The starting design is a nanobody that sits against the strands and loops of its target, 2-keto-4-pentenoate hydratase, using all three binding loops (CDR1, CDR2 and CDR3).

Target sequence: MTQYDLAHRLVEARRQHRLIDAPPLDSLPPDAATAYAIQQAVIAGLGDSTGAWKIGAKAPGGAAAGAPIPASLVLPSPARAAHAGFFRVLVELEVAFRFAEAIEPRGRAYARDEVLSKVGVVLPTIEIVDSRFAEWPNVAPLAQLADAQNNGALITGHPVAYAGLARGFDFVSPELELSFDGNSLVPEATGNPAGDPRELLVWFVNHCAAMGITIEPEWTITTGSYVGAHNVDKPGIVRGHIDGLGDVEIELT

Starting nanobody: QVQLQESGGGLVQAGGSLRLSCAASGRLIFAFRMGWFRQAPGKEREFVAAITRRKGTTNYADSVKGRFTISRDNAKNTVYLQMNSLKPEDTAVYYCAAYRLLGPDVMEAYWGQGTQVTVSS

Backbone model:
């Protein structure tokens, strides 16, 4: 299976609202670069624009990964969406950023302090996790990466100025709440697996530069769940709060 | 609706101690922190101490660090302020607050009616 074939199948899965089979072992994307190329081909095939990105890592200093999110799936809080519009719904609570200005590709790496100086706003997000593959979660990691790293949608809270945050805001493990119809979903242990998610922004800027992608100030860059992923198998209201940033909410109908 | 009930204020000699209590009634989600503010005559209300409900992280104003200790009992939705080595400048009405931060300059807060602490020299 070529990268065009998988990208085409992923576009058709979204357009037709039909699950597809995951590629067999001998048809997997051979590497991350191919999976990233498939992500871009899917956005182009949908005829949508990029509205956001998800990024994450499994450990501090670990290998990061990311995927673009179509603009039509970026929903400002308070949002409404049909539960049946997804193949499945798992919810995550995250911190996201937008840069104050566009960031162009260039011939040398962006340094950490340079990247952080360009952050404009911070906001809470709810990510909806979904997959186009019928076999999910039993799907090879490179196939999942090609499938937008299992993104279904992103709900965005009201942004606050990054410069206006209290110096002591805890990006690693903020005070937070996530609930479904008033019942907490928050596990005993919380925290971003990547540690301080601002380190992921440094990776993201250089990832985009290597791919020839200009980062737009309108893009919301969401940086991974503080609370894991929680199955929501029926209609209701998911409400998140990150103390110091505010609320974010979606009603699933 | 959340209601806050303070107790434990009074008159005390300089160098003495008092313990304030604040019980919250009603529905209070874990994102709310609880704490104490104070207002001396002719001055604006100022932060004293707060504790987060989920992690128990404490914050203190510089003027009370080392002398005041905030603690909590989540089962009773109650916080305590142990005030030691009291000084005349600690004289104020002490207000309990339950609050959460919606942004840098925006909070949702419930306030108690206040309890007087008077420290005589």

Residues are numbered sequentially along each chain, not by an antibody scheme. All structures and outcomes here are model predictions, so experiments might show something different.

In the binder's CDR1, Ala31 rests on target His241 and Arg33 forms a salt bridge with target Asp243. In CDR2, Thr52 hydrogen-bonds to target Glu175, while Arg54 and Lys55 pair with target Glu177 and Asp170, respectively. In CDR3, Arg100 pairs with target Asp247, the Leu101 backbone hydrogen-bonds to target Asp243 and Gly244, and Pro104 lies against target Val160 and Gly164. Every substitution below is in the binder.

Problem: What does Leu102→Gln in CDR3 do?

Solution: The mutant ranks about the same, and the starting design stays. Leucine only grazes target His241 and the stretch from Gly244 to Asp247. Glutamine's amide adds a hydrogen bond to Asp247, with no evident net benefit.

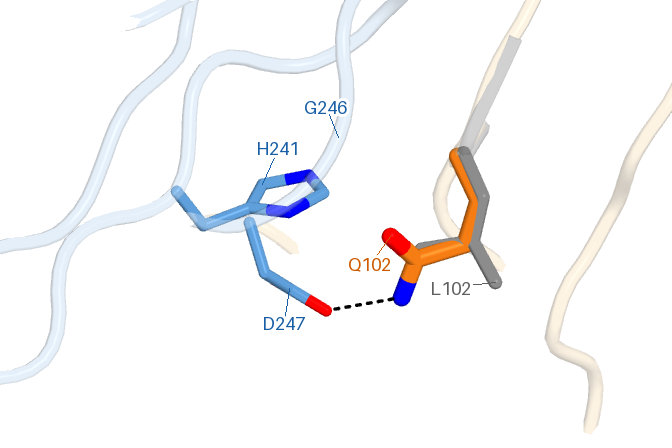
Leu102→Gln near target His241, Gly246 and Asp247, with the old side chain gray, the new one orange and target residues blue. Dashes in these pictures mark polar contacts in a single prediction; the discussion ignores those that don't recur across predictions.

Problem: How does Ile29→Leu in CDR1 fare?

Solution: The ranking is essentially unchanged, and the substitution is not kept. Isoleucine has no steady contact, whereas its isomer leucine leans on target Glu177. Binder Arg54 gains a hydrogen bond to the backbone of target Leu176 but leaves Val186, so gains and losses may cancel.

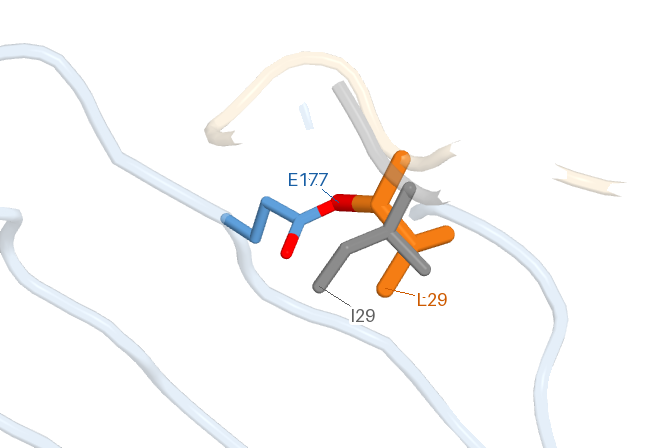
Ile29→Leu beside target Glu177.

Problem: What follows from Arg33→Pro in CDR1?

Solution: The modelled interface deteriorates sharply. Arginine pairs with target Asp243, whereas proline has no charge and restricts the backbone. Either could matter, but the mutant cannot be placed reliably on the target, so its contacts are unknown.

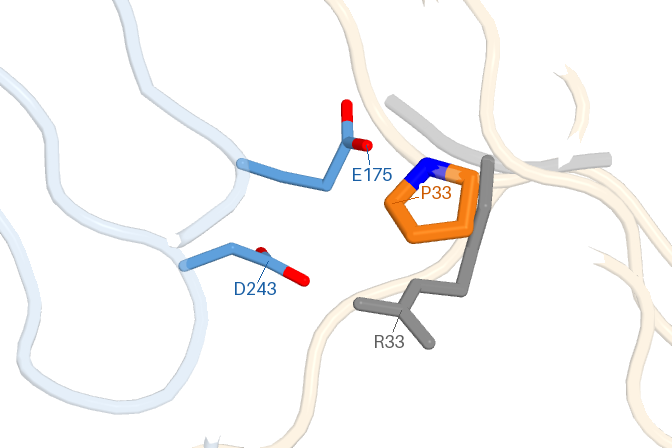
Arg33→Pro laid onto the earlier design's pose, with target Glu175 and Asp243.

Problem: What happens with Arg33→Ile + Leu101→Asp, in CDR1 and CDR3?

Solution: This mutant ranks far worse and has no dependable pose. Isoleucine cannot keep the salt bridge to target Asp243, and aspartate brings a negative charge to where leucine lay against that same acid. Repulsion is plausible, though the two effects cannot be separated.

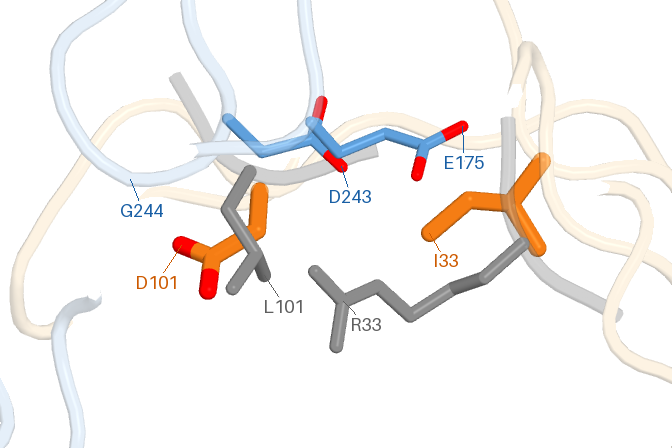
Arg33→Ile + Leu101→Asp with target Glu175, Asp243 and Gly244.

Problem: How does the design respond to Lys55→Tyr in CDR2?

Solution: It ranks far worse. Lysine pairs with target Asp170, hydrogen-bonds to the Ser173 backbone and lies along Glu175. A rigid, neutral ring probably cannot stand in for that flexible, charged chain, although the mutant's placement is uncertain.

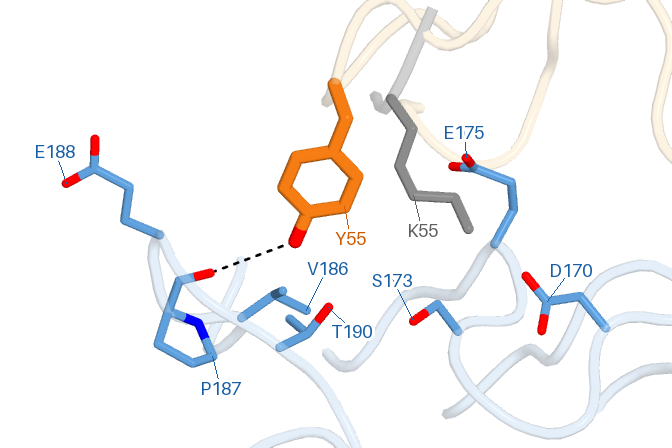
Lys55→Tyr among target residues including Asp170, Ser173 and Glu175.

Problem: Where does Arg33→Tyr + Leu101→Asn rank?

Solution: It ranks far worse than the starting design, with no clear docking position. Both new side chains can hydrogen-bond, but neither offers target Asp243 a positive charge, and leucine's nonpolar bulk is also gone. Either substitution could be responsible.

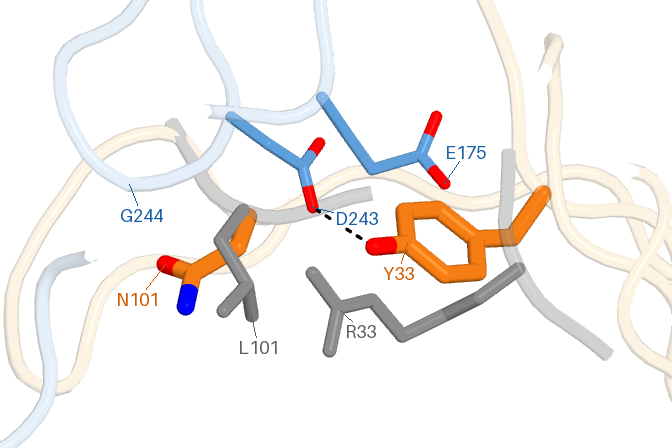
Arg33→Tyr + Leu101→Asn near target Glu175, Asp243 and Gly244.

Problem: What comes of Thr52→Arg + Gly103→Asn, in CDR2 and CDR3?

Solution: The modelled interface deteriorates greatly. Threonine fits against target Glu175 and hydrogen-bonds to it, while glycine skims target Val160 and Gly244. Arginine may be too long despite its complementary charge, or the loop may need glycine's flexibility. No trustworthy pose emerges to help decide.

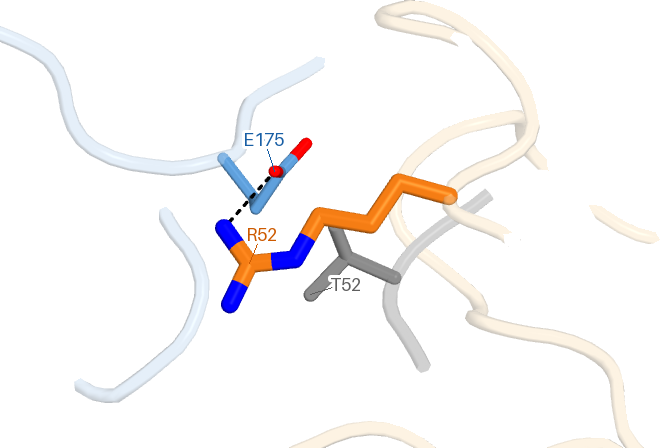
Thr52→Arg beside target Glu175.

Problem: What is the effect of Arg100→Leu + Leu102→Thr in CDR3?

Solution: The pair ranks far worse, and its position on the target is unresolved. Arginine lies on target His241 and pairs with Asp247, whereas binder Leu102 makes only glancing contact. The lost salt bridge is the likelier cause, though this mutant does not isolate it.

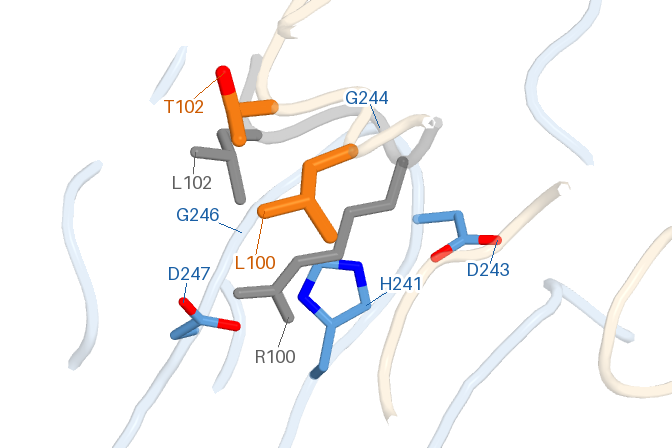
Arg100→Leu + Leu102→Thr with target His241, Asp243, Gly244, Gly246 and Asp247.

Problem: How does Arg33→Trp compare with the best design so far?

Solution: It ranks worse and cannot be docked with confidence. Tryptophan offers a broad surface but no charge for target Asp243. Every replacement tried here removes that salt bridge, which suggests that charge matters more than bulk.

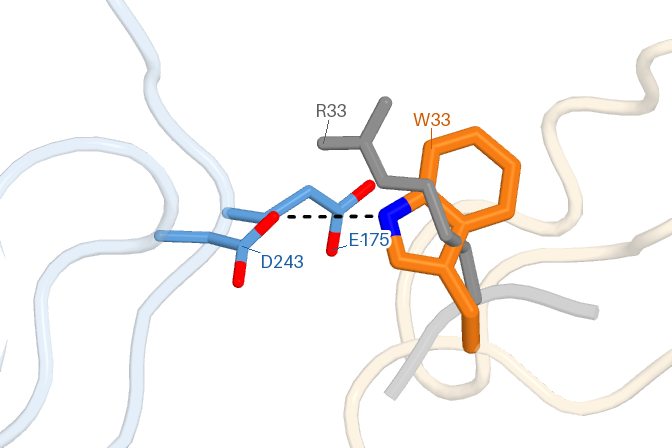
Arg33→Trp near target Glu175 and Asp243.

Problem: What does Arg100→Asn do?

Solution: The modelled interface deteriorates. Asparagine is polar but short and neutral, so it cannot reproduce the salt bridge to target Asp247 and may also miss His241. Its own contacts are unresolved.

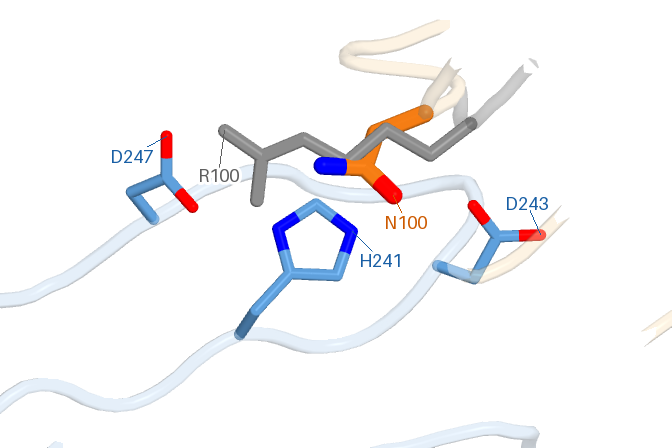
Arg100→Asn with target His241, Asp243 and Asp247.

Problem: How does Ala31→His in CDR1 turn out?

Solution: The mutant ranks worse. Alanine's methyl group rests on target His241, where a larger ring may not fit. Without a reliable pose, crowding remains an inference.

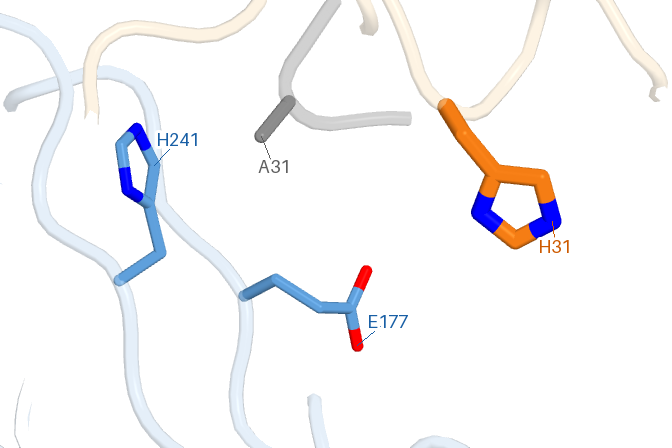
Ala31→His laid onto the earlier design's pose, with target Glu177 and His241.

Problem: What happens with Arg100→Tyr?

Solution: The result ranks far worse, and no convincing pose is found. A ring could in principle cover target His241 as arginine does, but it cannot form a salt bridge with Asp247. As with leucine and asparagine, the missing charge is a likely reason.

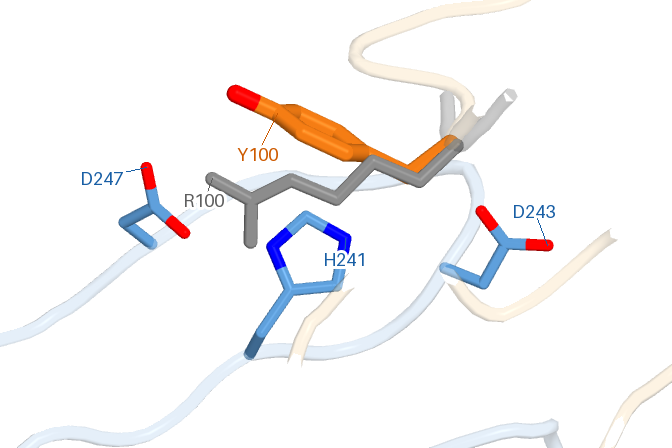
Arg100→Tyr near target His241, Asp243 and Asp247.

Problem: What follows from Phe32→Leu + Pro104→Arg, in CDR1 and CDR3?

Solution: The modelled interface improves greatly, and this becomes the best design so far. Phenylalanine has no steady contact, but the smaller leucine settles against target Glu175, Leu176, His241 and Asp243. Arginine rests on target Ala166, replacing proline's contacts with Val160 and Gly164.

Elsewhere in CDR1, Ile29 now meets target Ser184, Phe30 meets target Glu177 and Ser179, and Ala31 leaves target His241. Leucine may let the whole loop sit more snugly, but neither substitution is tested alone, so the credit belongs to the pair.

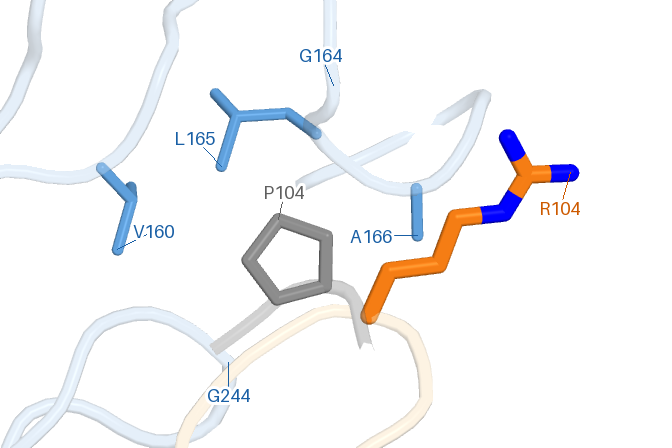
Pro104→Arg with target Val160, Gly164, Leu165, Ala166 and Gly244.

Problem: With that pair carried forward, what does Arg53→Ile in CDR2 do?

Solution: It ranks worse and is not kept. In the best design so far, Arg53 forms a salt bridge with target Glu177, whereas isoleucine finds no lasting partner. Binder Ile29 also loses target Glu177 and Ser184, and binder Phe30 loses Ser179, suggesting that the arginine helps to seat CDR1.

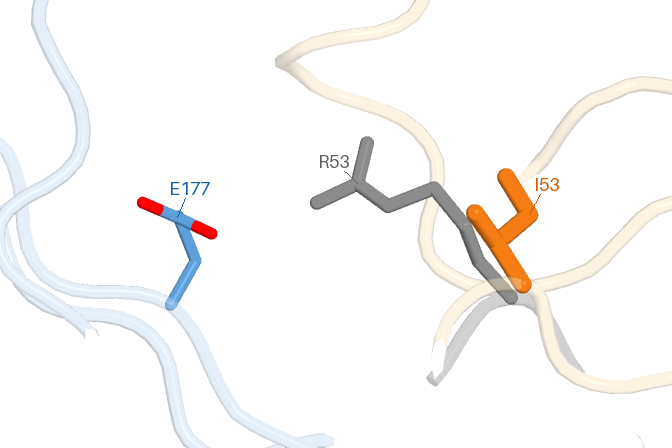
Arg53→Ile beside target Glu177.

Problem: How does Leu102→Gln fare in the design carrying Leu32 and Arg104?

Solution: Here it ranks better and is carried forward. Leucine only brushes the surface, while glutamine packs against target Gly246. The backbone of binder Gly103 gains hydrogen bonds to the backbones of target Gly244 and Leu245, and that of binder Arg53 bonds to target Glu175.

These gains seem to outweigh the packing lost by binder Lys55, Leu101 and Arg104 on target Glu175, Asp243 and Ala166, respectively. The same substitution is neutral in the starting design, so its value depends on the surrounding sequence.

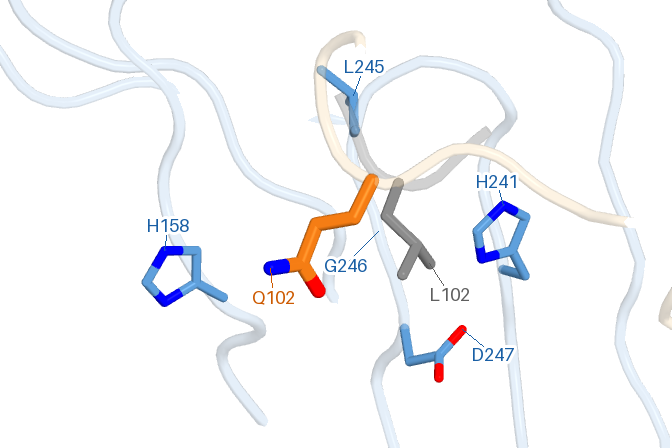
Leu102→Gln with target His158, His241, Leu245, Gly246 and Asp247.

Problem: What comes of adding Met107→Ile in CDR3?

Solution: The modelled interface improves, making this the best design so far. Methionine lies against target Asp247, which the shorter isoleucine hardly reaches, while binder Gln102 gains contact with target Leu245. The branched side chain may steady the loop, but the contacts alone do not clearly explain the gain.

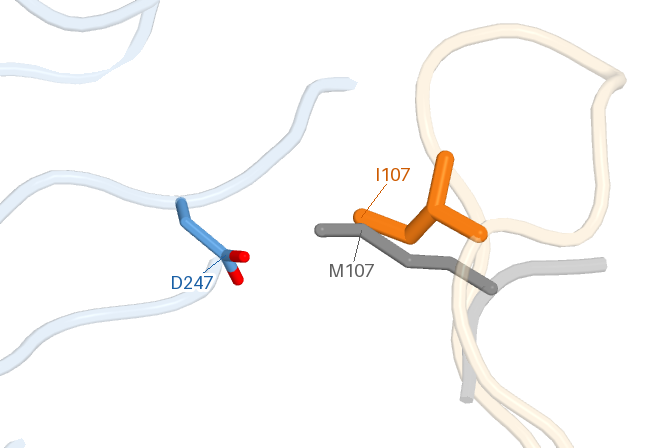
Met107→Ile beside target Asp247.

Problem: What is the effect of Leu32→Tyr in CDR1?

Solution: The mutant ranks far worse, so leucine stays. Tyrosine keeps none of leucine's steady contacts with target Glu175, Leu176 and His241. Binder Phe30 comes away from target Glu177, Ser179 and Gly240, although binder Ile29 picks up Gly182. Phenylalanine also fails to engage here, suggesting that an aromatic ring fits this spot poorly.

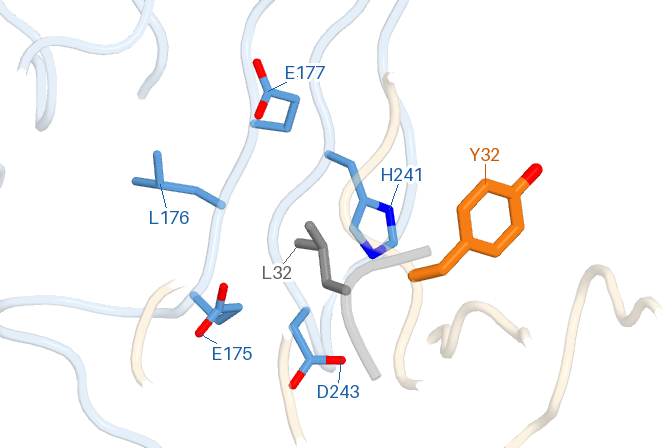
Leu32→Tyr with target Glu175, Leu176, Glu177, His241 and Asp243.

The best design overall carries Phe32→Leu + Leu102→Gln + Pro104→Arg + Met107→Ile. It ranks far better than the start, and its interface is predicted with confidence.

Final nanobody: QVQLQESGGGLVQAGGSLRLSCAASGRLIFALRMGWFRQAPGKEREFVAAITRRKGTTNYADSVKGRFTISRDNAKNTVYLQMNSLKPEDTAVYYCAAYRLQGRDVIEAYWGQGTQVTVSS

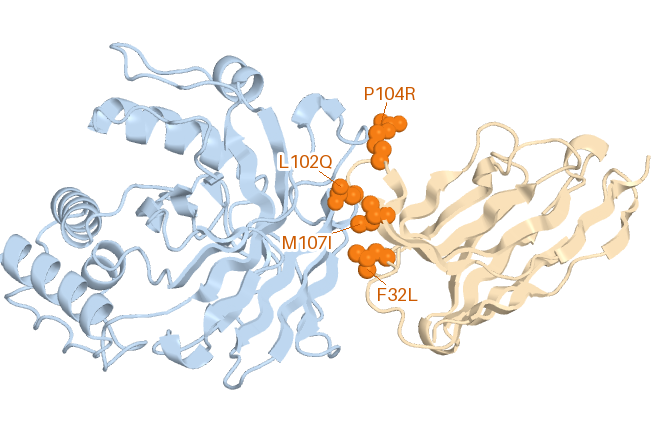
The final complex, with the target pale blue, the binder pale orange and side chains that differ from the start as orange spheres.

The predictions favor a binder that meets this acidic surface with well-placed positive charges: Arg33 for target Asp243, Lys55 for Asp170 and Arg100 for Asp247. Binder Arg54 pairs with target Glu177, though it is never varied. Arginine is also preferred to isoleucine at binder position 53, and the small, polar Thr52 keeps its hydrogen bond to target Glu175.

Between these charges, the predictions favor close packing. Binder position 32 suits a medium-sized aliphatic side chain, with Phe30 spread across the target strands bearing Glu177 and His241. In CDR3, once Leu32 and Arg104 are present, Gln102 and then Ile107 are favored, with Gly103 bonded to the target backbone.

The changes to avoid are neutral replacements at binder positions 33, 53, 55 and 100, and aromatic rings at 32. Histidine at 31 and the joint enlargement of 52 and 103 are also disfavored, at least in the starting design.